Student: The target is a HIT domain-containing protein, with this sequence: MVDDCIFCKIIAGDIPSSKVYEDEEILAFLDISQVTPGHTLVVPKKHARNLLEMDETATAQLFARVSKVAKKVEAATQAKGMNIISNMEEVSGQTVFHTHIHIIPRYSDQDELAISFTEHEPNFDQLATLADKIQNS

The starting binder is a nanobody: QVQLVESGGGLVQPGGSLRLSCAASGSSFKDLLMGWYRQAPGEQRESVASMYDNGLAFYADSVKGRFTISRDNAKNTVALQMNSLKPEDTAVYYCHAIVLERGRSVDYWGQGTQVTVSS

Backbone model:
């Protein structure tokens, strides 16, 4: 369980990392892939599979530090923008099952991060039905 | 089944050098991280040097500047060049690898090779 999680091992110091921020609840370290220069991971020290398993207090603590770390990364890299990404479950690209938030600095529209969407024609009755379903879940 | 086999240990005088090597065997071995730990009698096992599969290396403060880790991904080997050896470097040295399998980390350890630094 926790002992088979690579991010828990990084948090414990059992595996080395390039750390950029640490406090009692949170560790931030550089992603070794460096999708763009300064690509950073922010992880809660308390193990959770992803954001869907985290309570509101832990989630608030995490995102307060994501903002703090993003400011530090922007200042150090002079990034012109940033993407904040968290993948939840394999279908969305999650491969390490410990909550982590990517901070990916952006420098141009020719970066090596590509995000694309396929938009659909709106269906206002379906939107209303889906919104009601979500509200009542 | 992954097996890690160390070689290159032995007895050396202070100031001398040794080169440790570790080969990983097993089908479809693809590691995230390989490295070296050591354990002296009565002490806890400690990290000495590690290298990610992309070549990024880390060292314990006590060995920086004296030890160099390298790897050959085509042969699934990792080596530790140990220079300017001191009596305090005397320990059993263990090869270590971490593999990600279905989102979980799996540790593999070698059997260890003795390094003794003594006049």
């Amino acid at each position: 369980m926790v002992d088979d999680c690579i991010f828990c091992k990084i948090i414990a110091g059992d595996i080395p990392s390039s750390k950029v921020y640490e406090d009692e609840e949170i560790l931030a370290f550089l992603d070794i892939s460096q999708v763009t220069p300064g690509h950073t991971l922010v992880v809660p020290k308390k193990h959770a599979r992803n954001l869907l398993e985290m309570d509101e207090t832990a989630t608030a603590q995490l995102f307060a530090r994501v903002s703090k770390v993003a400011k530090k990364v922007e200042a150090a890299t002079q990034a012109k923008g940033m993407n904040i990404i968290s993948n939840m479950e394999e279908v969305s690209g999650q491969t390490v099952f410990h909550t982590h938030i990517h901070i990916i600095p952006r420098y141009s529209d020719q970066d090596e991060l590509a995000i694309s969407f396929t938009e659909h024609e709106p269906n206002f009755d379906q939107l209303a039905t889906l919104a009601d379903k979500i509200q009542n879940s | 089944q992954v097996q890690l086999v160390e070689s290159g240990g032995g007895l050396v005088q202070p100031g001398g050098s040794l080169r440790l090597s570790c080969a990983a065997s097993g089908s479809s071995f693809k590691d995230l991280l390989m490295g070296w730990y050591r354990q002296a009698p009565g002490e806890q096992r400690e990290s000495v040097a590690s290298m990610y599969d992309n070549g990024l290396a880390f060292y314990a403060d006590s060995v920086k500047g004296r030890f160099t880790i390298s790897r050959d991904n085509a042969k699934n080997t990792v080596a530790l060049q140990m220079n300017s050896l001191k009596p305090e470097d005397t320990a059993v040295y263990y090869c270590h690898a971490i593999v990600l399998e279905r989102g979980r980390s799996v540790d593999y350890w070698g059997q260890g090779t003795q390094v003794t630094v003594s006049s």

Where does it sit?

Tutor: On a mostly loop-built site that includes target Asp4, Asp14 through Ser18, and Ile32, plus helical Ile6 and Lys9. Numbering is sequential along each chain, not by an antibody scheme. All structures and outcomes here are computed predictions about the interface, not measurements.

Student: Binder Phe58 in CDR2 rests on target Pro16 and Ser17. Would F58L give a stronger or weaker binder?

Tutor: Weaker, by prediction, so the starting design remains our template, the best so far. The variant has no reliable pose; perhaps leucine covers this loop less well than a flat ring.

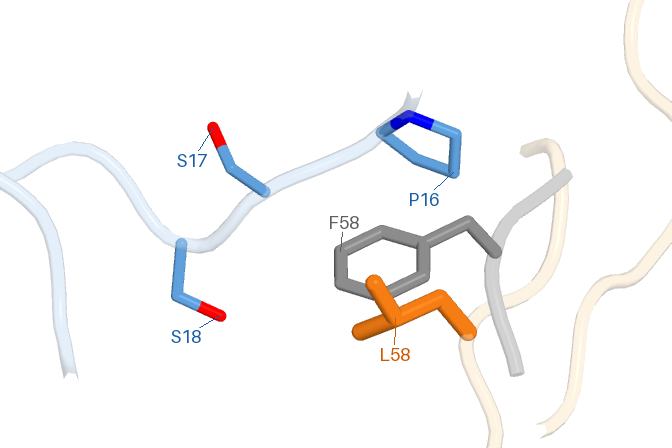
F58L near target Pro16, Ser17 and Ser18, with the old side chain gray, the new one orange and target residues blue. Throughout, dashed lines are the polar contacts of just the one model drawn; a bond that most other predictions lack is treated as absent in the text.

Student: Binder Ser50, like Phe58, lies against target Pro16, while binder Leu56 grazes target Ile32. How does S50T+L56V+F58Y affect the bound state?

Tutor: The modelled bound state is stabilised, making this the template. Thr50 and Val56 keep the old contacts, while Tyr58 adds packing and a hydrogen bond with target Ser18. Binder Leu100 leaves target Ile6. The new hydroxyl may help, but no edit is isolated.

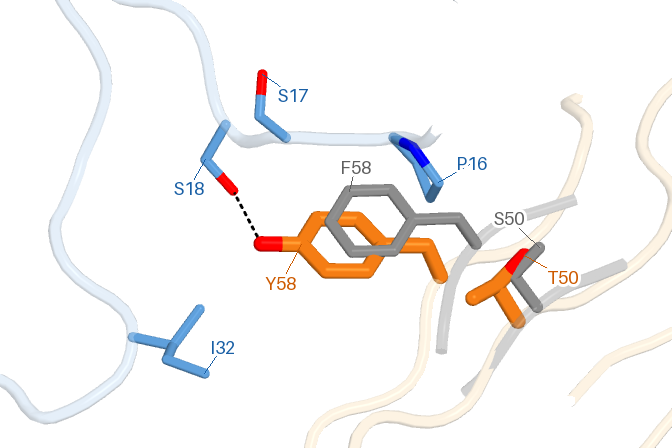
F58Y and S50T with target Pro16, Ser17, Ser18 and Ile32.

Student: Binder Asn54 and Val56 now only brush target Ile32. Does N54A+V56Y tighten or loosen the modelled complex?

Tutor: It loosens it greatly, leaving no dependable pose. Tyrosine may crowd this edge, or asparagine may support the CDR2 turn.

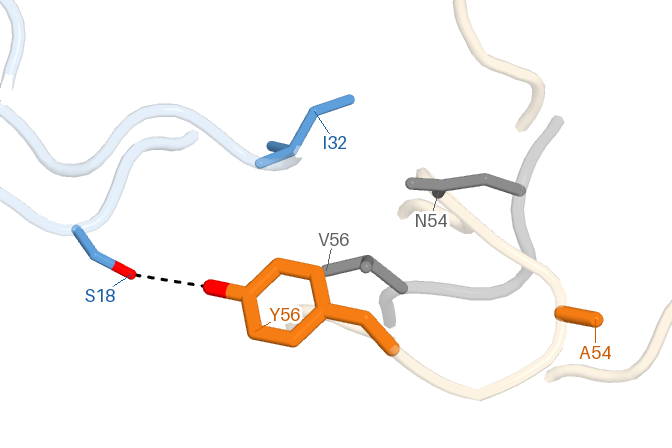
V56Y and N54A with target Ser18 and Ile32.

Student: In CDR3, Arg104 packs against target Asp4 and forms a salt bridge with it; binder Val106 has no steady contact. Does R104H+V106G improve binding?

Tutor: No, predicted binding is far worse, and the pose is uncertain. Shorter, mostly neutral histidine probably cannot replace the bridge, and glycine may slacken the loop.

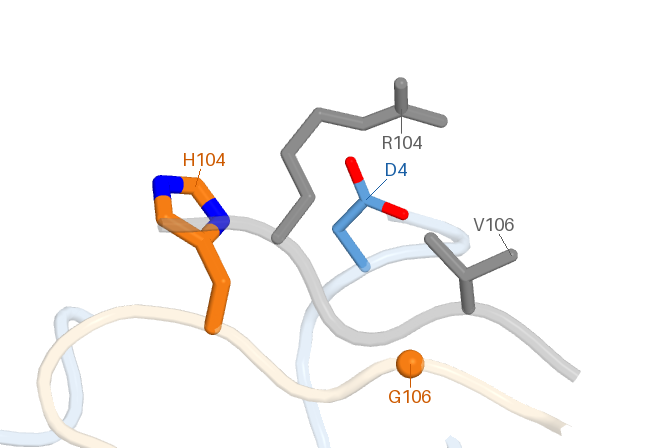
R104H and V106G with target Asp4.

Student: Binder Thr50 touches target Pro16, and binder Ile98 touches target Ile15. Would T50K+I98P bind more strongly or weakly?

Tutor: Far more weakly in the prediction, with no settled placement. Lysine brings charge to a nonpolar contact, and proline could distort the base of CDR3; either might be responsible.

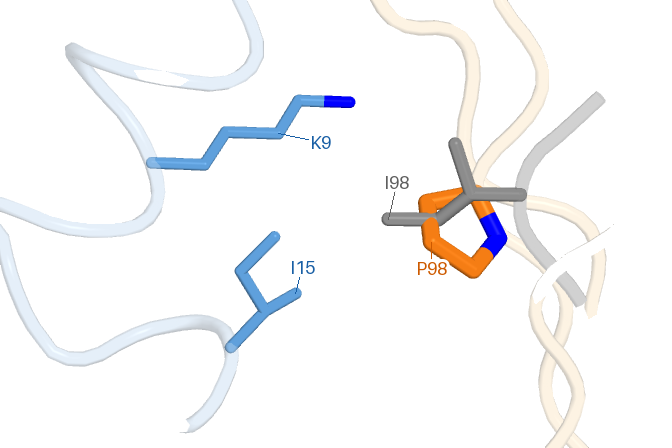
I98P laid onto the earlier design's pose, with target Lys9 and Ile15.

Student: Binder Tyr52 hydrogen-bonds to the backbone of target Pro16 and leans on target Ile32. Binder Asp107 pairs with target Lys9. What does Y52F+I98W+D107N, which also replaces the side chain on target Ile15, do to the bound state?

Tutor: It is strongly destabilised in the model, and the new contacts cannot be trusted. Losing a hydroxyl, losing a charge and adding bulk are all plausible causes.

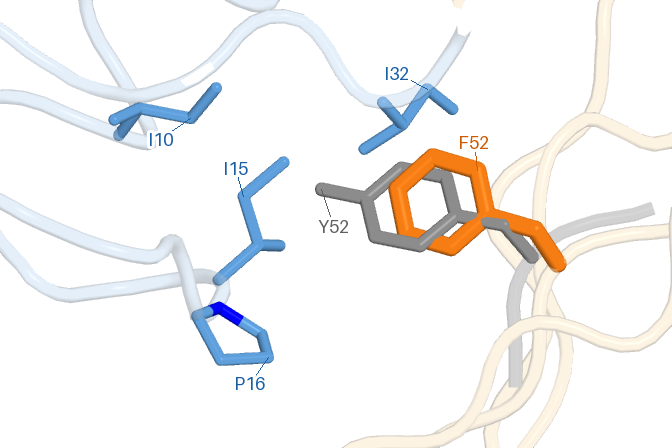
Y52F laid onto the earlier design's pose, with target Ile10, Ile15, Pro16 and Ile32.

Student: Binder Leu33 in CDR1 sits against target Ile15, and binder Asp107 bridges to target Lys9. Does L33M+D107E tighten or loosen the complex?

Tutor: The computed complex loosens sharply and lacks a clear pose. Both edits preserve chemical character but lengthen the side chain, suggesting that exact fit matters at one position or both.

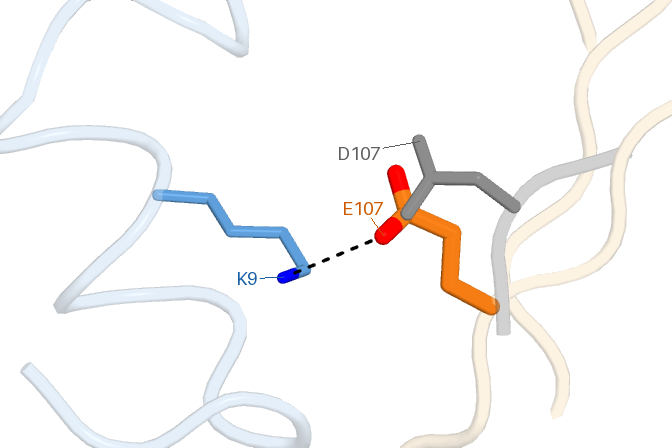
D107E with target Lys9.

Student: Binder Asn54 skims target Ile32, while binder Tyr58 covers target Pro16 through Ser18, hydrogen-bonding to the last. Does N54T+Y58F improve binding?

Tutor: No, it's predicted to be roughly neutral, so the template stays. Phe58 loses target Ser18, while Thr54 packs against target Ile32 and binder Ile98 gains target Ile6. These changes may cancel, or the hydrogen bond may be worth little.

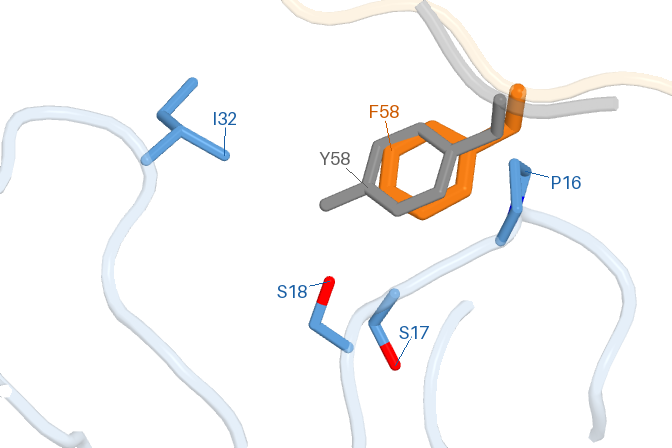
Y58F with target Pro16, Ser17, Ser18 and Ile32.

Student: Binder Leu32 contacts target Ile6, and binder Asp53 has no regular target partner. Would you call L32Y+D53Y stronger or weaker?

Tutor: Stronger, as predicted, and it becomes the template. Tyr32 makes no steady contact, but Tyr53 settles against target Ile32, whose backbone regains a hydrogen bond from binder Asn54. Covering that hydrophobic side chain is a plausible gain, though the edits are not separated.

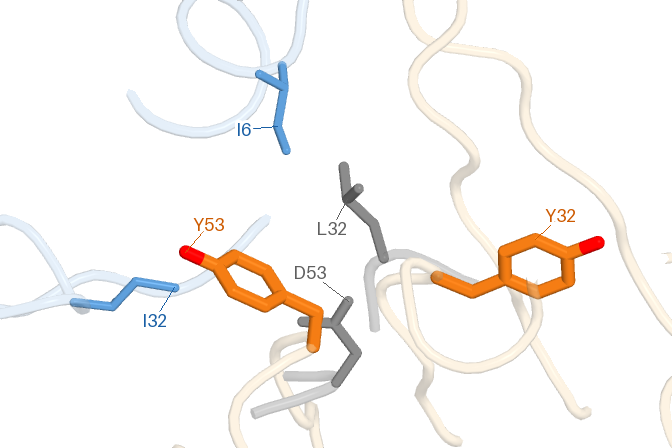
D53Y and L32Y with target Ile6 and Ile32.

Student: Phe29 in CDR1 makes no lasting contact with the target. How would you characterise the impact of F29D?

Tutor: The predicted bound state is stabilised, and the edit joins the template. Asp29 also stays off the target, but binder Tyr32 now meets target Ile6. The benefit may be indirect, through the shape of CDR1.

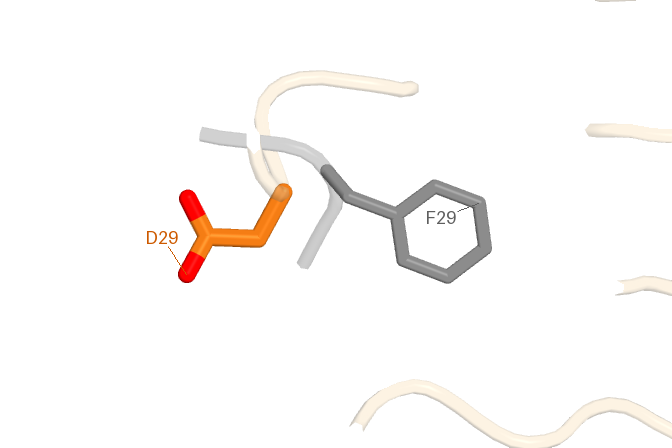
F29D, with no target residue close enough to draw.

Student: Binder Ile98 now lies against target Lys9 and Ile15, and binder Arg102 forms a salt bridge with target Glu90. Is the complex tighter or looser with I98F+R102V?

Tutor: Much looser in the model, without a credible pose. The ring may not fit, or the lost bridge may matter. Proline, tryptophan and phenylalanine at 98 all accompany large losses, but always alongside other edits.

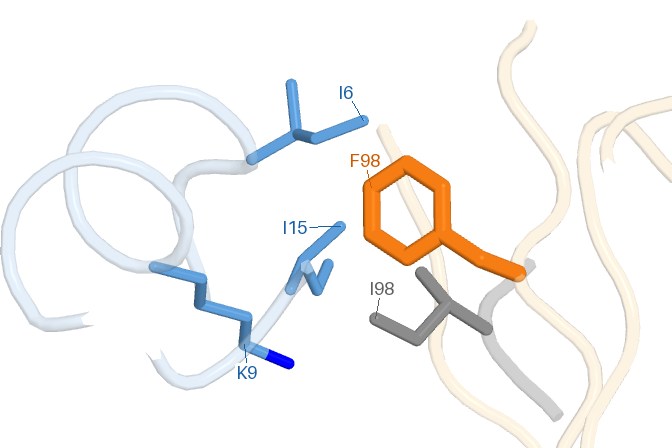
I98F with target Ile6, Lys9 and Ile15.

Student: Neither Asp31 nor Val99 of the binder consistently touches the target. Does D31P+V99T improve binding?

Tutor: Yes, predicted binding improves, and this is the new template. Neither new residue makes steady contact. Binder Val56 gains packing with target Ile32, while binder Ile98, Arg102 and Gly103 lose their links to target Ile15, Glu90 and Thr95, respectively. These contacts don't explain the improvement.

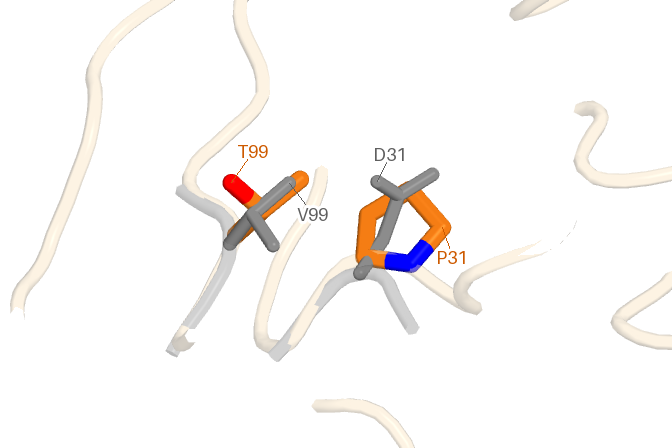
D31P and V99T, with no target residue close enough to draw.

Student: Binder Leu33 meets target Ile15, binder Thr50 meets target Pro16, and binder Tyr58 spans target Pro16 through Ser18. Would L33V+T50Y+Y58R make a stronger or weaker binder?

Tutor: A far weaker one is predicted, with its placement unresolved. Valine may fall short, tyrosine may crowd the proline, and arginine gives up the aromatic ring.

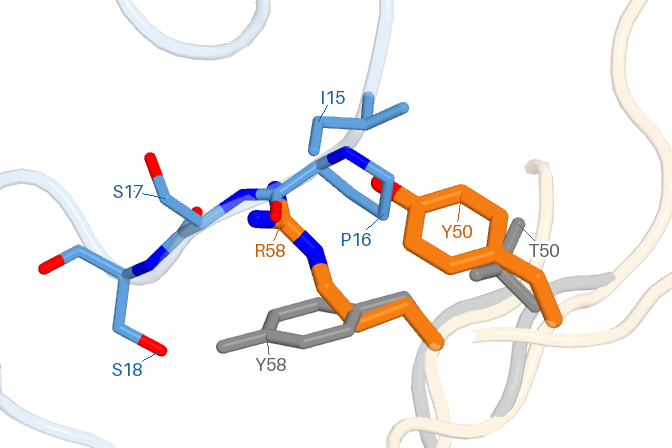
Y58R and T50Y laid onto the earlier design's pose, with target Ile15, Pro16, Ser17 and Ser18.

Student: Binder Tyr52 and Tyr58 hydrogen-bond to target Pro16 and Ser18, respectively, besides packing nearby. How does Y52W+Y58L affect the bound state?

Tutor: The computed bound state is destabilised. Trp52 contacts target Pro16 and Ile32, and Leu58 contacts target Pro16 and Ser17, but the tyrosines' hydrogen bonds disappear. Packing alone seems not to compensate, and leucine at 58 was already unfavourable by itself.

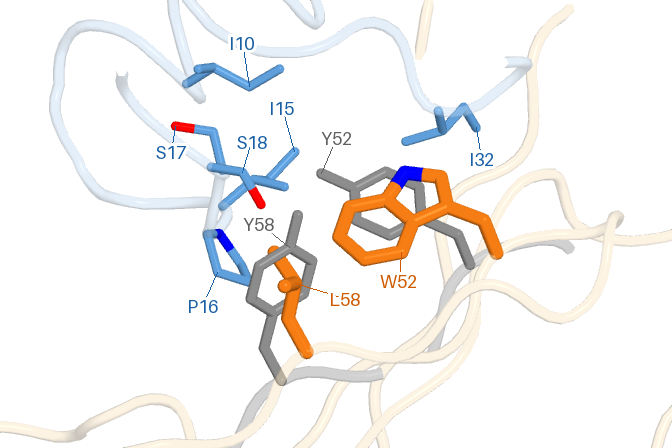
Y58L and Y52W with target Ile10, Ile15, Pro16, Ser17, Ser18 and Ile32.

Student: Binder Arg104 still packs and pairs with target Asp4. Does R104G tighten or loosen the complex?

Tutor: It loosens the modelled complex. Gly104 hardly reaches target Asp4, and target Lys9 trades packing with binder Ile98 for a hydrogen bond with binder Ser105. This lone edit suggests that arginine's charge and reach matter, though glycine's flexibility could contribute.

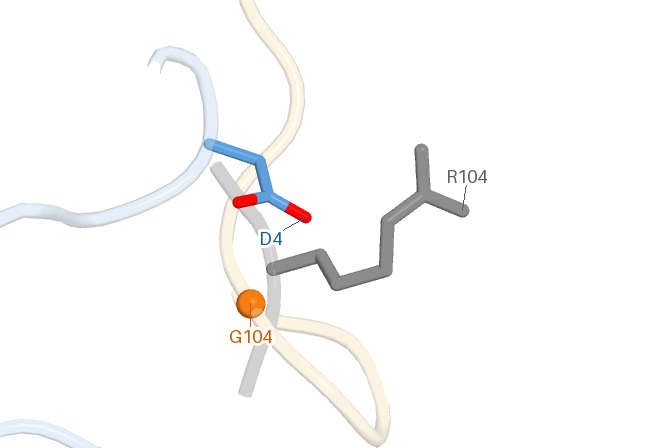
R104G with target Asp4.

Student: Which design comes out best overall?

Tutor: The one carrying F29D+D31P+L32Y+S50T+D53Y+L56V+F58Y+V99T, predicted to bind far better than the start, with a confidently modelled interface: QVQLVESGGGLVQPGGSLRLSCAASGSSDKPYLMGWYRQAPGEQRESVATMYYNGVAYYADSVKGRFTISRDNAKNTVALQMNSLKPEDTAVYYCHAITLERGRSVDYWGQGTQVTVSS

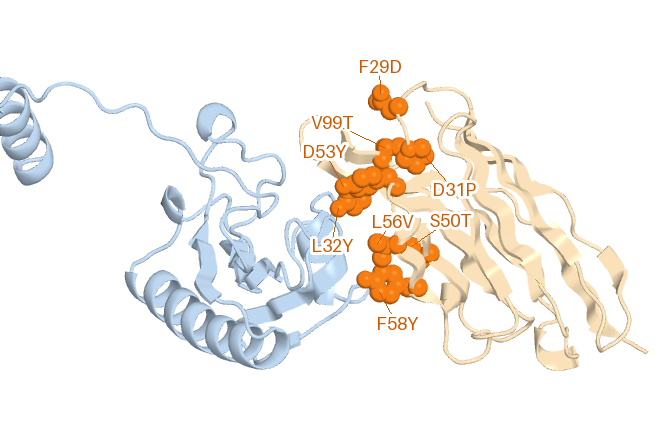
The final complex, with the target pale blue, the binder pale orange and side chains that differ from the start as orange spheres.

Student: What does this target want from a binder?

Tutor: The predictions favor aromatic CDR2 side chains that combine packing with hydrogen bonds: Tyr52 at target Pro16, and Tyr58 along target Pro16 through Ser18, where phenylalanine may also serve. Binder Tyr53, Asn54 and Val56 gather around target Ile32, and a small residue at binder 50 suits target Pro16.

They also favor hydrophobic cover, with binder Leu33 on target Ile15 and binder Tyr32 and Ile98 on target Ile6. Charges are complementary: binder Arg104 faces target Asp4, and binder Asp107 faces target Lys9. Binder Tyr37 and Ser105, never varied, hydrogen-bond to the target backbone. Positions off the interface count too, as binder Asp29 shows.

The predictions argue against leucine at binder 58 and against stripping the side chain from 104. Less certainly, because those edits come in groups, they discourage bulk at binder 50, 56 and 98, proline at 98, and even conservative swaps at 33, 52 and 107.